# Recognition of a halobacterial nucleotidyltransferase family protein by a minibinder

The target is a nucleotidyltransferase family protein from Halobacteria.

Target sequence: MTRGELPVVDPPFDGSDQPAGRAEGTVVGVVLAAGTSTRYGARNKLLTEWASEPIVRHAARTVERSSLDATVVVVGHDAAAVRGAVEGRVDAVVRNERYAEGQDTSVERGVEAARDRDADAVLFALGDMPRVAVESVNRLVAAYHHGVGDALAVAHQGQRGNPVIFDSKYFPALSNVSGDGGGRQILLAADESALVETGDPGVLLDVDTPQHLEEL

Starting binder sequence: RRAKIREEIRALFRYHFRGKTAERYQSLFERIADGDESALEELREAIAGRPRKWRAIRSHLRRILAAQ

Backbone model:
Amino acid sequence: MTRGELPVVDPPFDGSDQPAGRAEGTVVGVVLAAGTSTRYGARNKLLTEWASEPIVRHAARTVERSSLDATVVVVGHDAAAVRGAVEGRVDAVVRNERYAEGQDTSVERGVEAARDRDADAVLFALGDMPRVAVESVNRLVAAYHHGVGDALAVAHQGQRGNPVIFDSKYFPALSNVSGDGGGRQILLAADESALVETGDPGVLLDVDTPQHLEEL
Amino acid sequence: RRAKIREEIRALFRYHFRGKTAERYQSLFERIADGDESALEELREAIAGRPRKWRAIRSHLRRILAAQ
Repeated sequence: MTRGELPVVDPPFDGSDQPAGRAEGTVVGVVLAAGTSTRYGARNKLLTEWASEPIVRHAARTVERSSLDATVVVVGHDAAAVRGAVEGRVDAVVRNERYAEGQDTSVERGVEAARDRDADAVLFALGDMPRVAVESVNRLVAAYHHGVGDALAVAHQGQRGNPVIFDSKYFPALSNVSGDGGGRQILLAADESALVETGDPGVLLDVDTPQHLEEL
Repeated sequence: RRAKIREEIRALFRYHFRGKTAERYQSLFERIADGDESALEELREAIAGRPRKWRAIRSHLRRILAAQ
């Protein structure tokens, strides 16, 4: 038994296998897009264009097209510009005024938005990960609905990626995280947590440099 | 064929059960793969507090068996 490692599960069916009763329980998708990129000396990376659109728009579109009941974007740094990149394509844009205190405050804000919608679960995606496939998000949501676990993340070749999903029983813990790894710590400590293998390298690909963008 | 059905049922249970629960239910998995209806009812009762998991297992088992 190795602490800090999560078991990897392989869905035994393709992405078209959708169980009855998917209308039960609500899952709100939250795109975290409040962070800064000033330590790279460049403009906000979320607004950098790839394939003629800002990368945050690509990330938000993936979540919006997935099997989720609502899509909320949490903005903070450059809030007006990031909102402009995604509004009209998502169900809500909410501001985290405490974004400078760390990503955990954006997670808190996302939980608040999910709770306001009476969500049974929240899925967190990152605004700087434009290559996550809709099918990968759908596999994660399906695993949650199948009862595989109440805190799950996607994986590629066994390596943990994004997005992640948490049942509402974790909303209090998510609202009280401190430090940079709060959601990760909850995932690692949760009962029956698991990684859902997707075969999608996009779940590991965030954009931190212009070279990352060229390699997309 | 029956060997393929057994493989699919085993994959389904690995998706749903891990660690000690997989060990605990190992013989139930094999009995269910052999068509033992009483083993399936034993599983239903063992996970009665997990209705999403039961519904998914039942739905997917039905699909596996119908494909033959």

All structures here are computed, and every effect comes from comparing predicted interfaces rather than from measurement.

## The contact faces of helices 4 and 1

The first variant, R63F in helix 4 of the binder, is predicted to impair binding severely. R63 forms a salt bridge with target D17, whereas with F63 the model cannot place the binder reliably. Phenylalanine offers neither charge nor hydrogen bonds to a carboxylate, which probably accounts for the loss. The starting design remains the best so far.

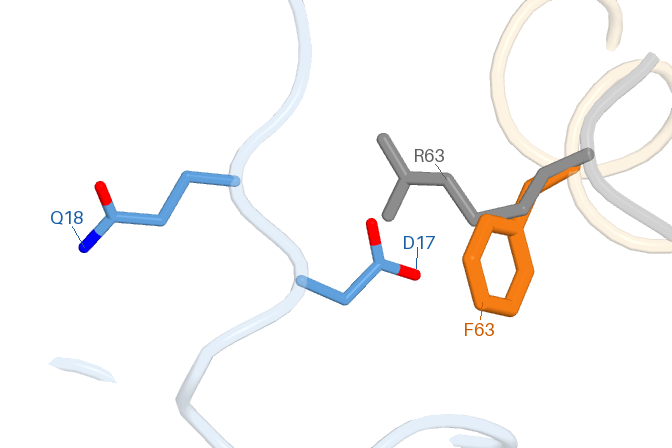
R63F laid onto the earlier pose near target D17 and Q18, with the old side chain in gray, the new one in orange and target residues in blue. Here and below, any dashes link polar atoms that lie close in one sampled model; the text follows the consensus of the predictions, so the two can differ.

With L12R in helix 1, the binder is far less likely to bind, by the model. L12 only grazes target P12, yet the arginine variant has no dependable pose. So light a contact hardly explains the result; perhaps a long, charged side chain is hard to accommodate at this nonpolar edge. Leucine stays.

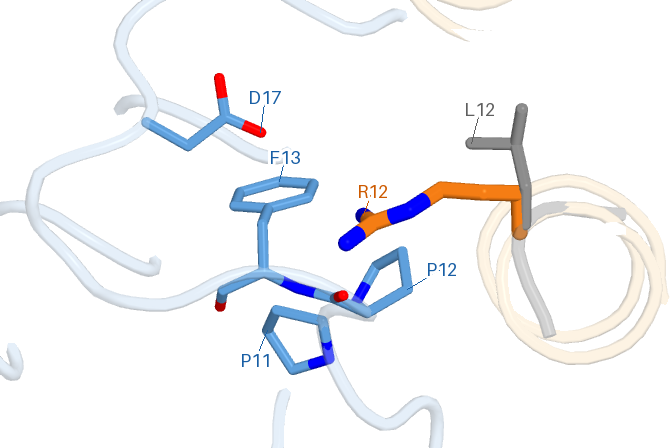
L12R laid onto the earlier pose, beside target P11, P12, F13 and D17.

Y15M, also in helix 1, is expected to reduce affinity sharply and is set aside. Binder Y15 nestles among target V9, P11, P12, F13, A143, H146 and V148, and hydrogen-bonds to H146. With methionine, no clear arrangement of the complex emerges. Although nonpolar, methionine lacks the flat ring and the hydroxyl group that appear to suit this pocket.

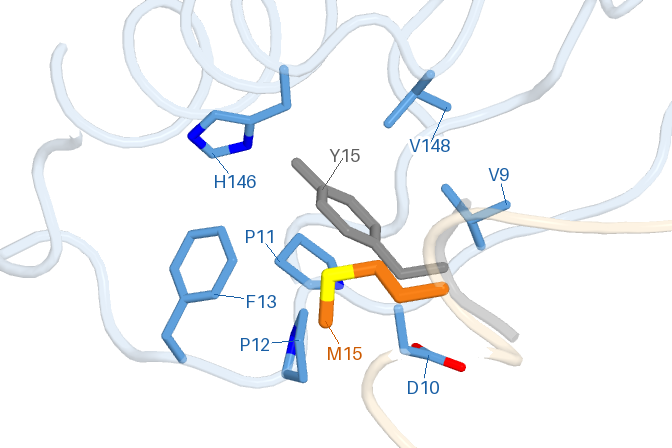
Y15M laid onto the earlier pose, among target V9, D10, P11, P12, F13, H146 and V148.

The helix 1 replacement E8K is predicted to improve binding. Neither glutamate nor lysine makes a lasting contact with the target, and binder H60 even loses its hydrogen bond to target D17, so the contacts do not explain the gain. A longer-range effect of the charge reversal is possible, since the target site includes several acidic residues. The K8 variant becomes the best design so far.

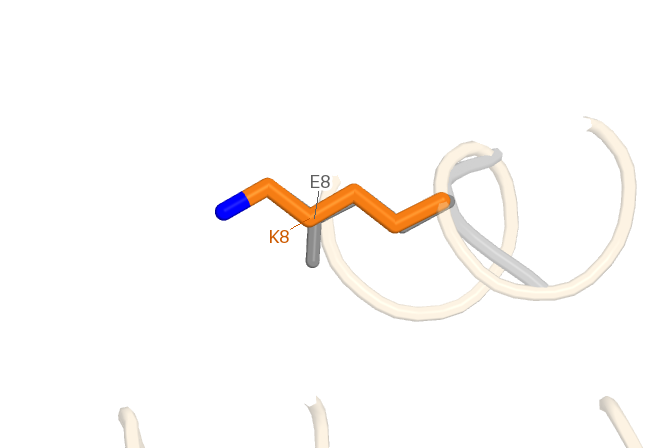
E8K, with no target residue near enough to be drawn.

On this background, L12Y is predicted to diminish binding greatly. L12 now rests against target P12, but with tyrosine in its place the docking becomes uncertain. Tyrosine and arginine are both larger and more polar than leucine, suggesting that the position has little room or little tolerance for polar groups. L12 is retained.

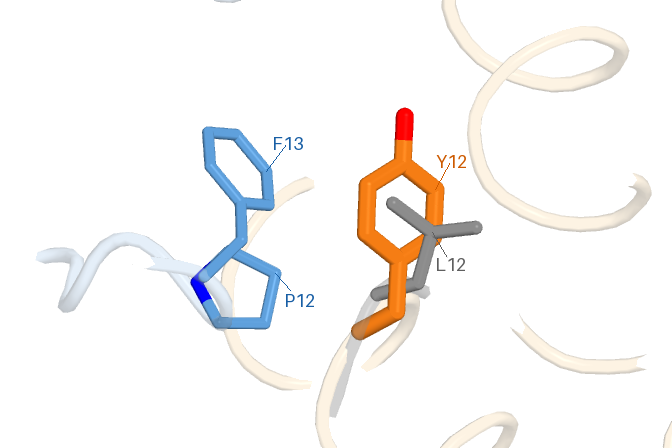
L12Y laid onto the earlier pose, next to target P12 and F13.

## The region around target H146 and the binder's loops

A56S in helix 4 leaves predicted binding essentially unchanged. Serine lies against target H146 just as alanine does, and binder Y15 picks up a contact with target D10. The added hydroxyl seems small enough to fit but finds no hydrogen-bond partner on the target. The best design so far keeps A56.

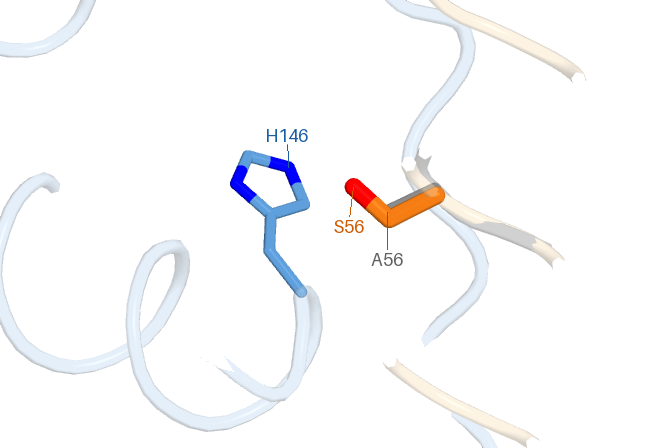
A56S beside target H146.

The next variant combines R18M, in the loop after helix 1, with R63E in helix 4, and by the model it is much less likely to bind. Binder R18 lies along target P7, V9 and A194 and hydrogen-bonds to the backbone of V148 and E192, while R63 leans on target D17 and pairs with its charge. The variant cannot be positioned with confidence.

Methionine cannot reproduce arginine's hydrogen bonds, and glutamate would bring a negative charge toward D17. The latter explanation agrees with R63F, which also removes the salt bridge, but the two replacements cannot be judged separately. Neither is carried forward.

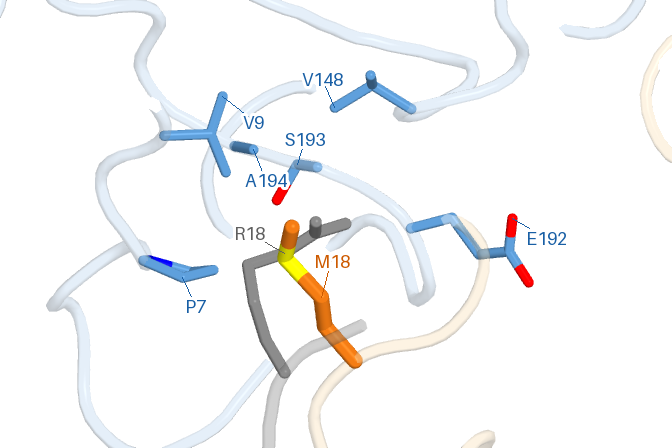
R18M near target P7, V9, V148, E192, S193 and A194.

Together, the loop replacements R18P and R50N are expected to enhance affinity. Binder P18 gives up arginine's hydrogen bonds but preserves the contacts with target P7, V9 and A194 and also sits against V148. N50 loses the salt bridge that R50 makes with target E192 and only brushes G147. Elsewhere, binder H16 gains a hydrogen bond to the backbone of target H146.

Proline's compact ring plausibly suits the nonpolar patch and may stiffen the loop, although the gain cannot be assigned to either replacement alone. The polar links to E192 are evidently dispensable in this combination. Both replacements enter the best design so far.

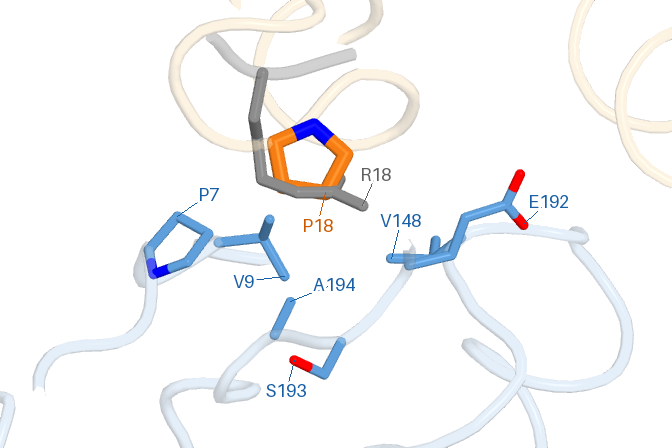
R18P with target P7, V9, V148, E192, S193 and A194.

Back in helix 1, Y15K is predicted to impair binding drastically. Tyrosine fills the pocket running from target V9 and F13 to H146 and V148, and the model finds no convincing complex with lysine there. Beyond the loss of the ring, burying a charge among mostly nonpolar groups is probably costly. Y15 stays in place.

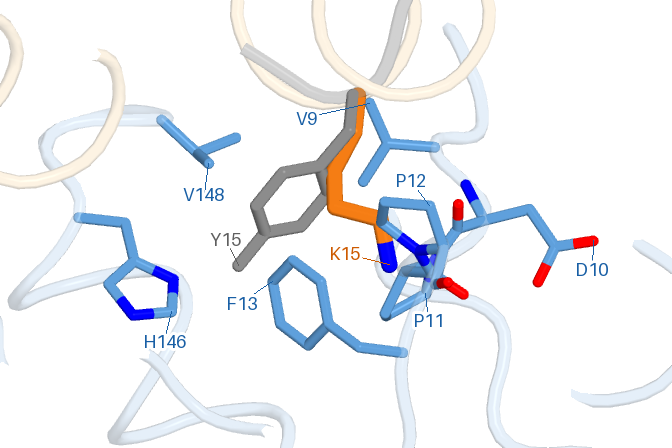
Y15K laid onto the earlier pose, surrounded by target V9, D10, P11, P12, F13, H146 and V148.

A56S, now made in the design carrying P18 and N50, is predicted to boost binding. Serine again takes over alanine's contact with target H146, while binder H16 loses its hydrogen bond to the backbone of that residue. Nothing in these contacts accounts for the gain. Because the same replacement is neutral in the earlier design, its value may depend on the surrounding sequence. S56 joins the best design so far.

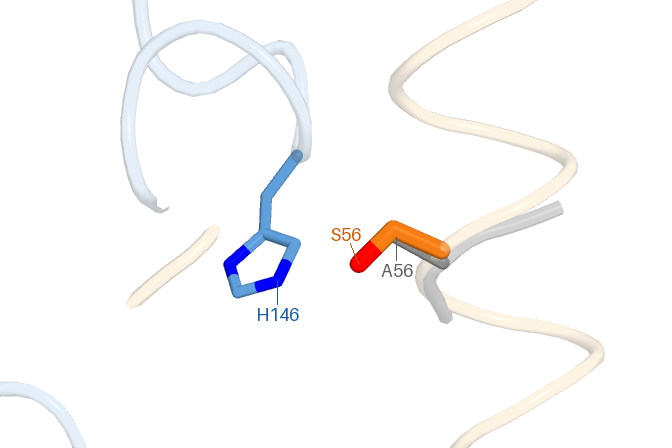
A56S next to target H146, in the design containing P18 and N50.

The loop variant P18S is less likely to bind, according to the model. Where proline touches target P7, V9, V148 and A194, serine reaches only P7. Binder N50 gains a hydrogen bond to target E192, and binder K53 trades its hydrogen bond to the backbone of G147 for a salt bridge with E192. These new polar links apparently do not compensate for the lost nonpolar contact and backbone bond. P18 is kept, and this single replacement supports a role for proline itself.

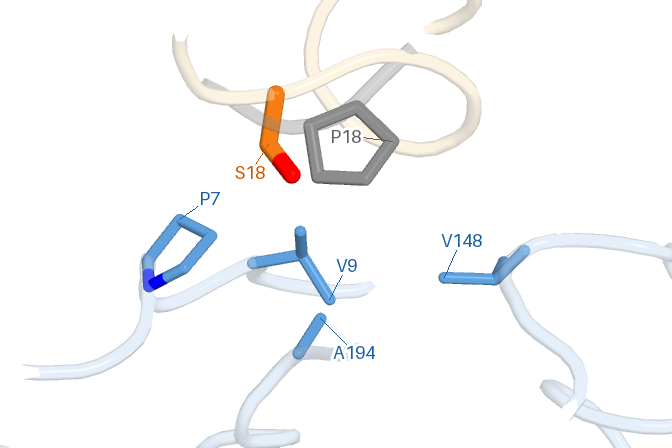
P18S beside target P7, V9, V148 and A194.

## Helix 2 and the flanks of the interface

F29W in helix 2 is expected to have no appreciable effect on affinity. Neither aromatic residue engages the target consistently, although binder P18 loses its contact with target V148. The larger ring seems to be tolerated away from the interface, and the best design so far is unchanged.

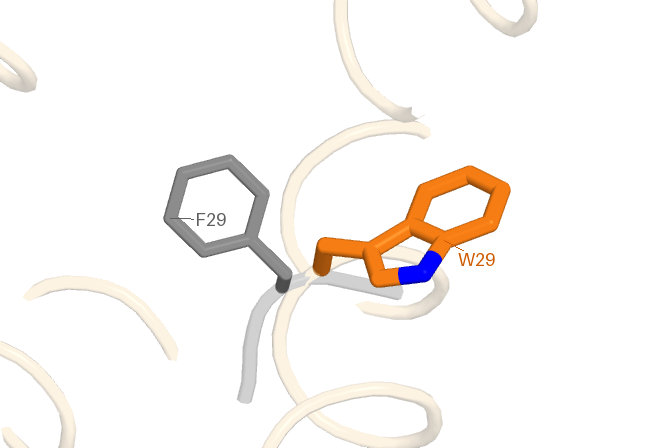
F29W, with no target residue close enough to be shown.

In helix 4, R55W is predicted to diminish binding substantially. R55 forms a salt bridge with target E24, whereas tryptophan lies against target R22. Binder Y15 loses its hydrogen bond to target H146, and P18 loses touch with V148. New contacts, from Y15 to target D10 and from binder H16 to the backbone of H146, do not offset this. Losing the charge pair and adding a bulky ring may shift the binder enough to disturb the central pocket. R55 is retained.

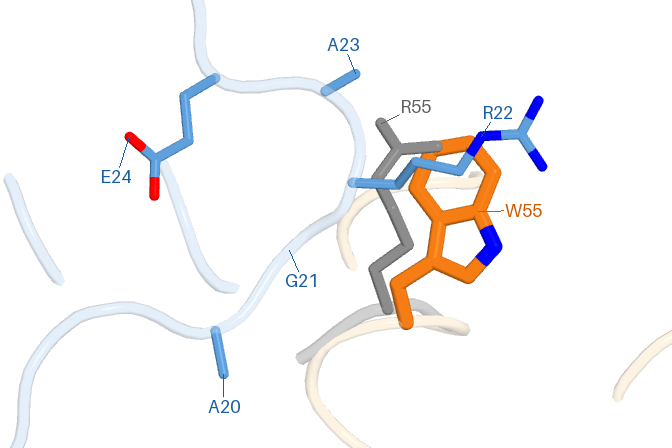
R55W alongside target A20, G21, R22, A23 and E24.

A variant with T21R in helix 2 and R62E in helix 4 is about as likely to bind as the best design so far, by the model. T21 has no persistent target contact, but R21 lies against target E192, forms a salt bridge with it and hydrogen-bonds to the backbone of S193. Binder position 62 makes no regular contact as either residue. The new bonds may be too exposed to water to contribute much, or R62E may cancel their benefit. Neither replacement is adopted.

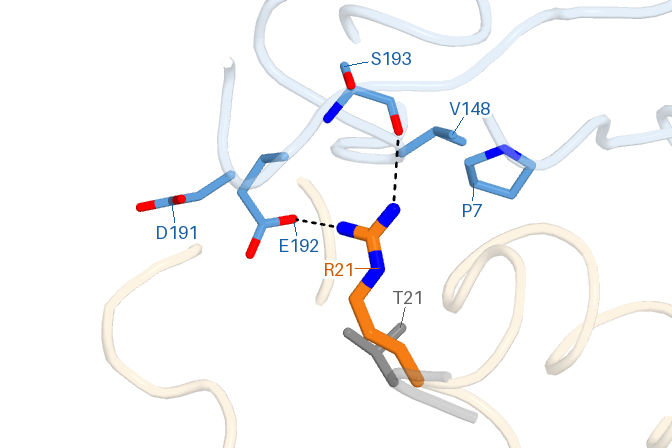
T21R near target P7, V148, D191, E192 and S193.

## The surface formed by target H146, G147 and V148

With Y15L in helix 1, expected affinity falls steeply. Tyrosine's broad contact with the pocket, including its hydrogen bond to target H146, gives way to a complex that the model cannot settle. Leucine is hydrophobic, but it is short, branched and unable to make that bond. Taken with methionine and lysine, it suggests that the pocket needs tyrosine's ring, its hydroxyl or both. Y15 remains.

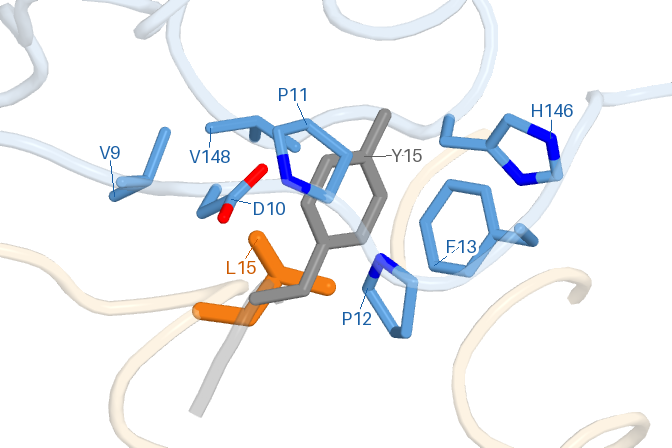
Y15L among target V9, D10, P11, P12, F13, H146 and V148.

The helix 4 replacement K53L is predicted to impair binding heavily and is not kept. K53 lies across target G147 and hydrogen-bonds to its backbone, while the leucine variant yields no trustworthy pose. Glycine leaves its backbone accessible to a slender side chain with a polar tip. Leucine probably fits less well and cannot supply the side-chain hydrogen bond.

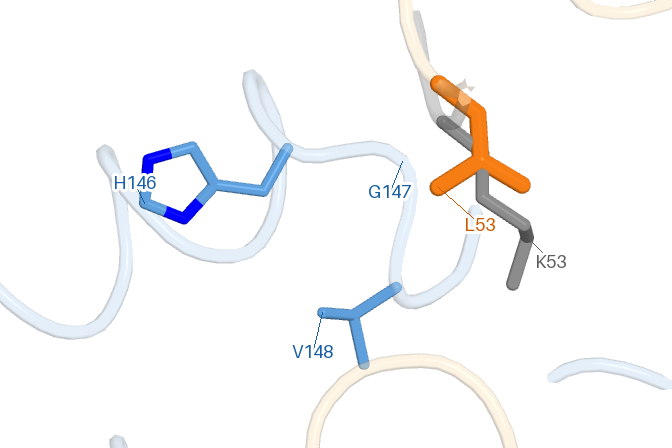
K53L laid onto the earlier pose, beside target H146, G147 and V148.

## The interface as a whole

The best design overall carries E8K, R18P, R50N and A56S. By the model, it is far more likely to bind than the starting design, and its interface is predicted with confidence.

Final binder sequence: RRAKIREKIRALFRYHFPGKTAERYQSLFERIADGDESALEELREAIAGNPRKWRSIRSHLRRILAAQ

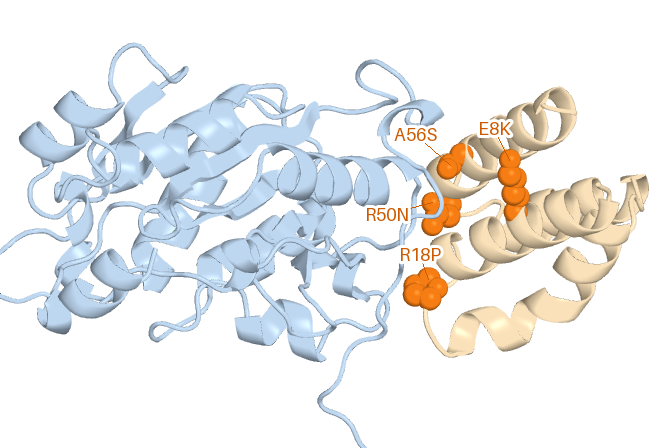
The final complex, with the target in pale blue, the binder in pale orange and the side chains that differ from the start as orange spheres.

The predictions favor a nonpolar center bordered by well-placed polar contacts. At the center, binder position 15 calls for tyrosine, which fills the pocket between target V9, P11, P12, F13, A143, H146 and V148 and hydrogen-bonds to H146. Beside it, leucine suits position 12, against target F13 in the final design, and proline suits position 18, over target P7, V9, V148 and A194.

Along helix 4, the model favors lysine at 53 for the backbone of target G147, arginine at 55 for E24 and a small residue such as serine at 56 for H146. It also favors arginine at 63, although its salt bridge to D17 is not a steady feature of the final interface. Binder N50 hydrogen-bonds to the backbone of G147 but is never tested alone, and K8 is preferred without any direct contact. Other binder contacts go untested: H16 meets target H146, H60 meets F13 and H146, and R52 engages Y144, H145 and D150.

The predictions argue against aliphatic or charged substitutes for Y15, larger and more polar residues at 12, serine at 18, and hydrophobic replacements for the basic residues at 53, 55 and 63. Variants that add polar bonds to target E192 bring no net predicted gain, so preserving the central fit appears to matter more than extending the rim.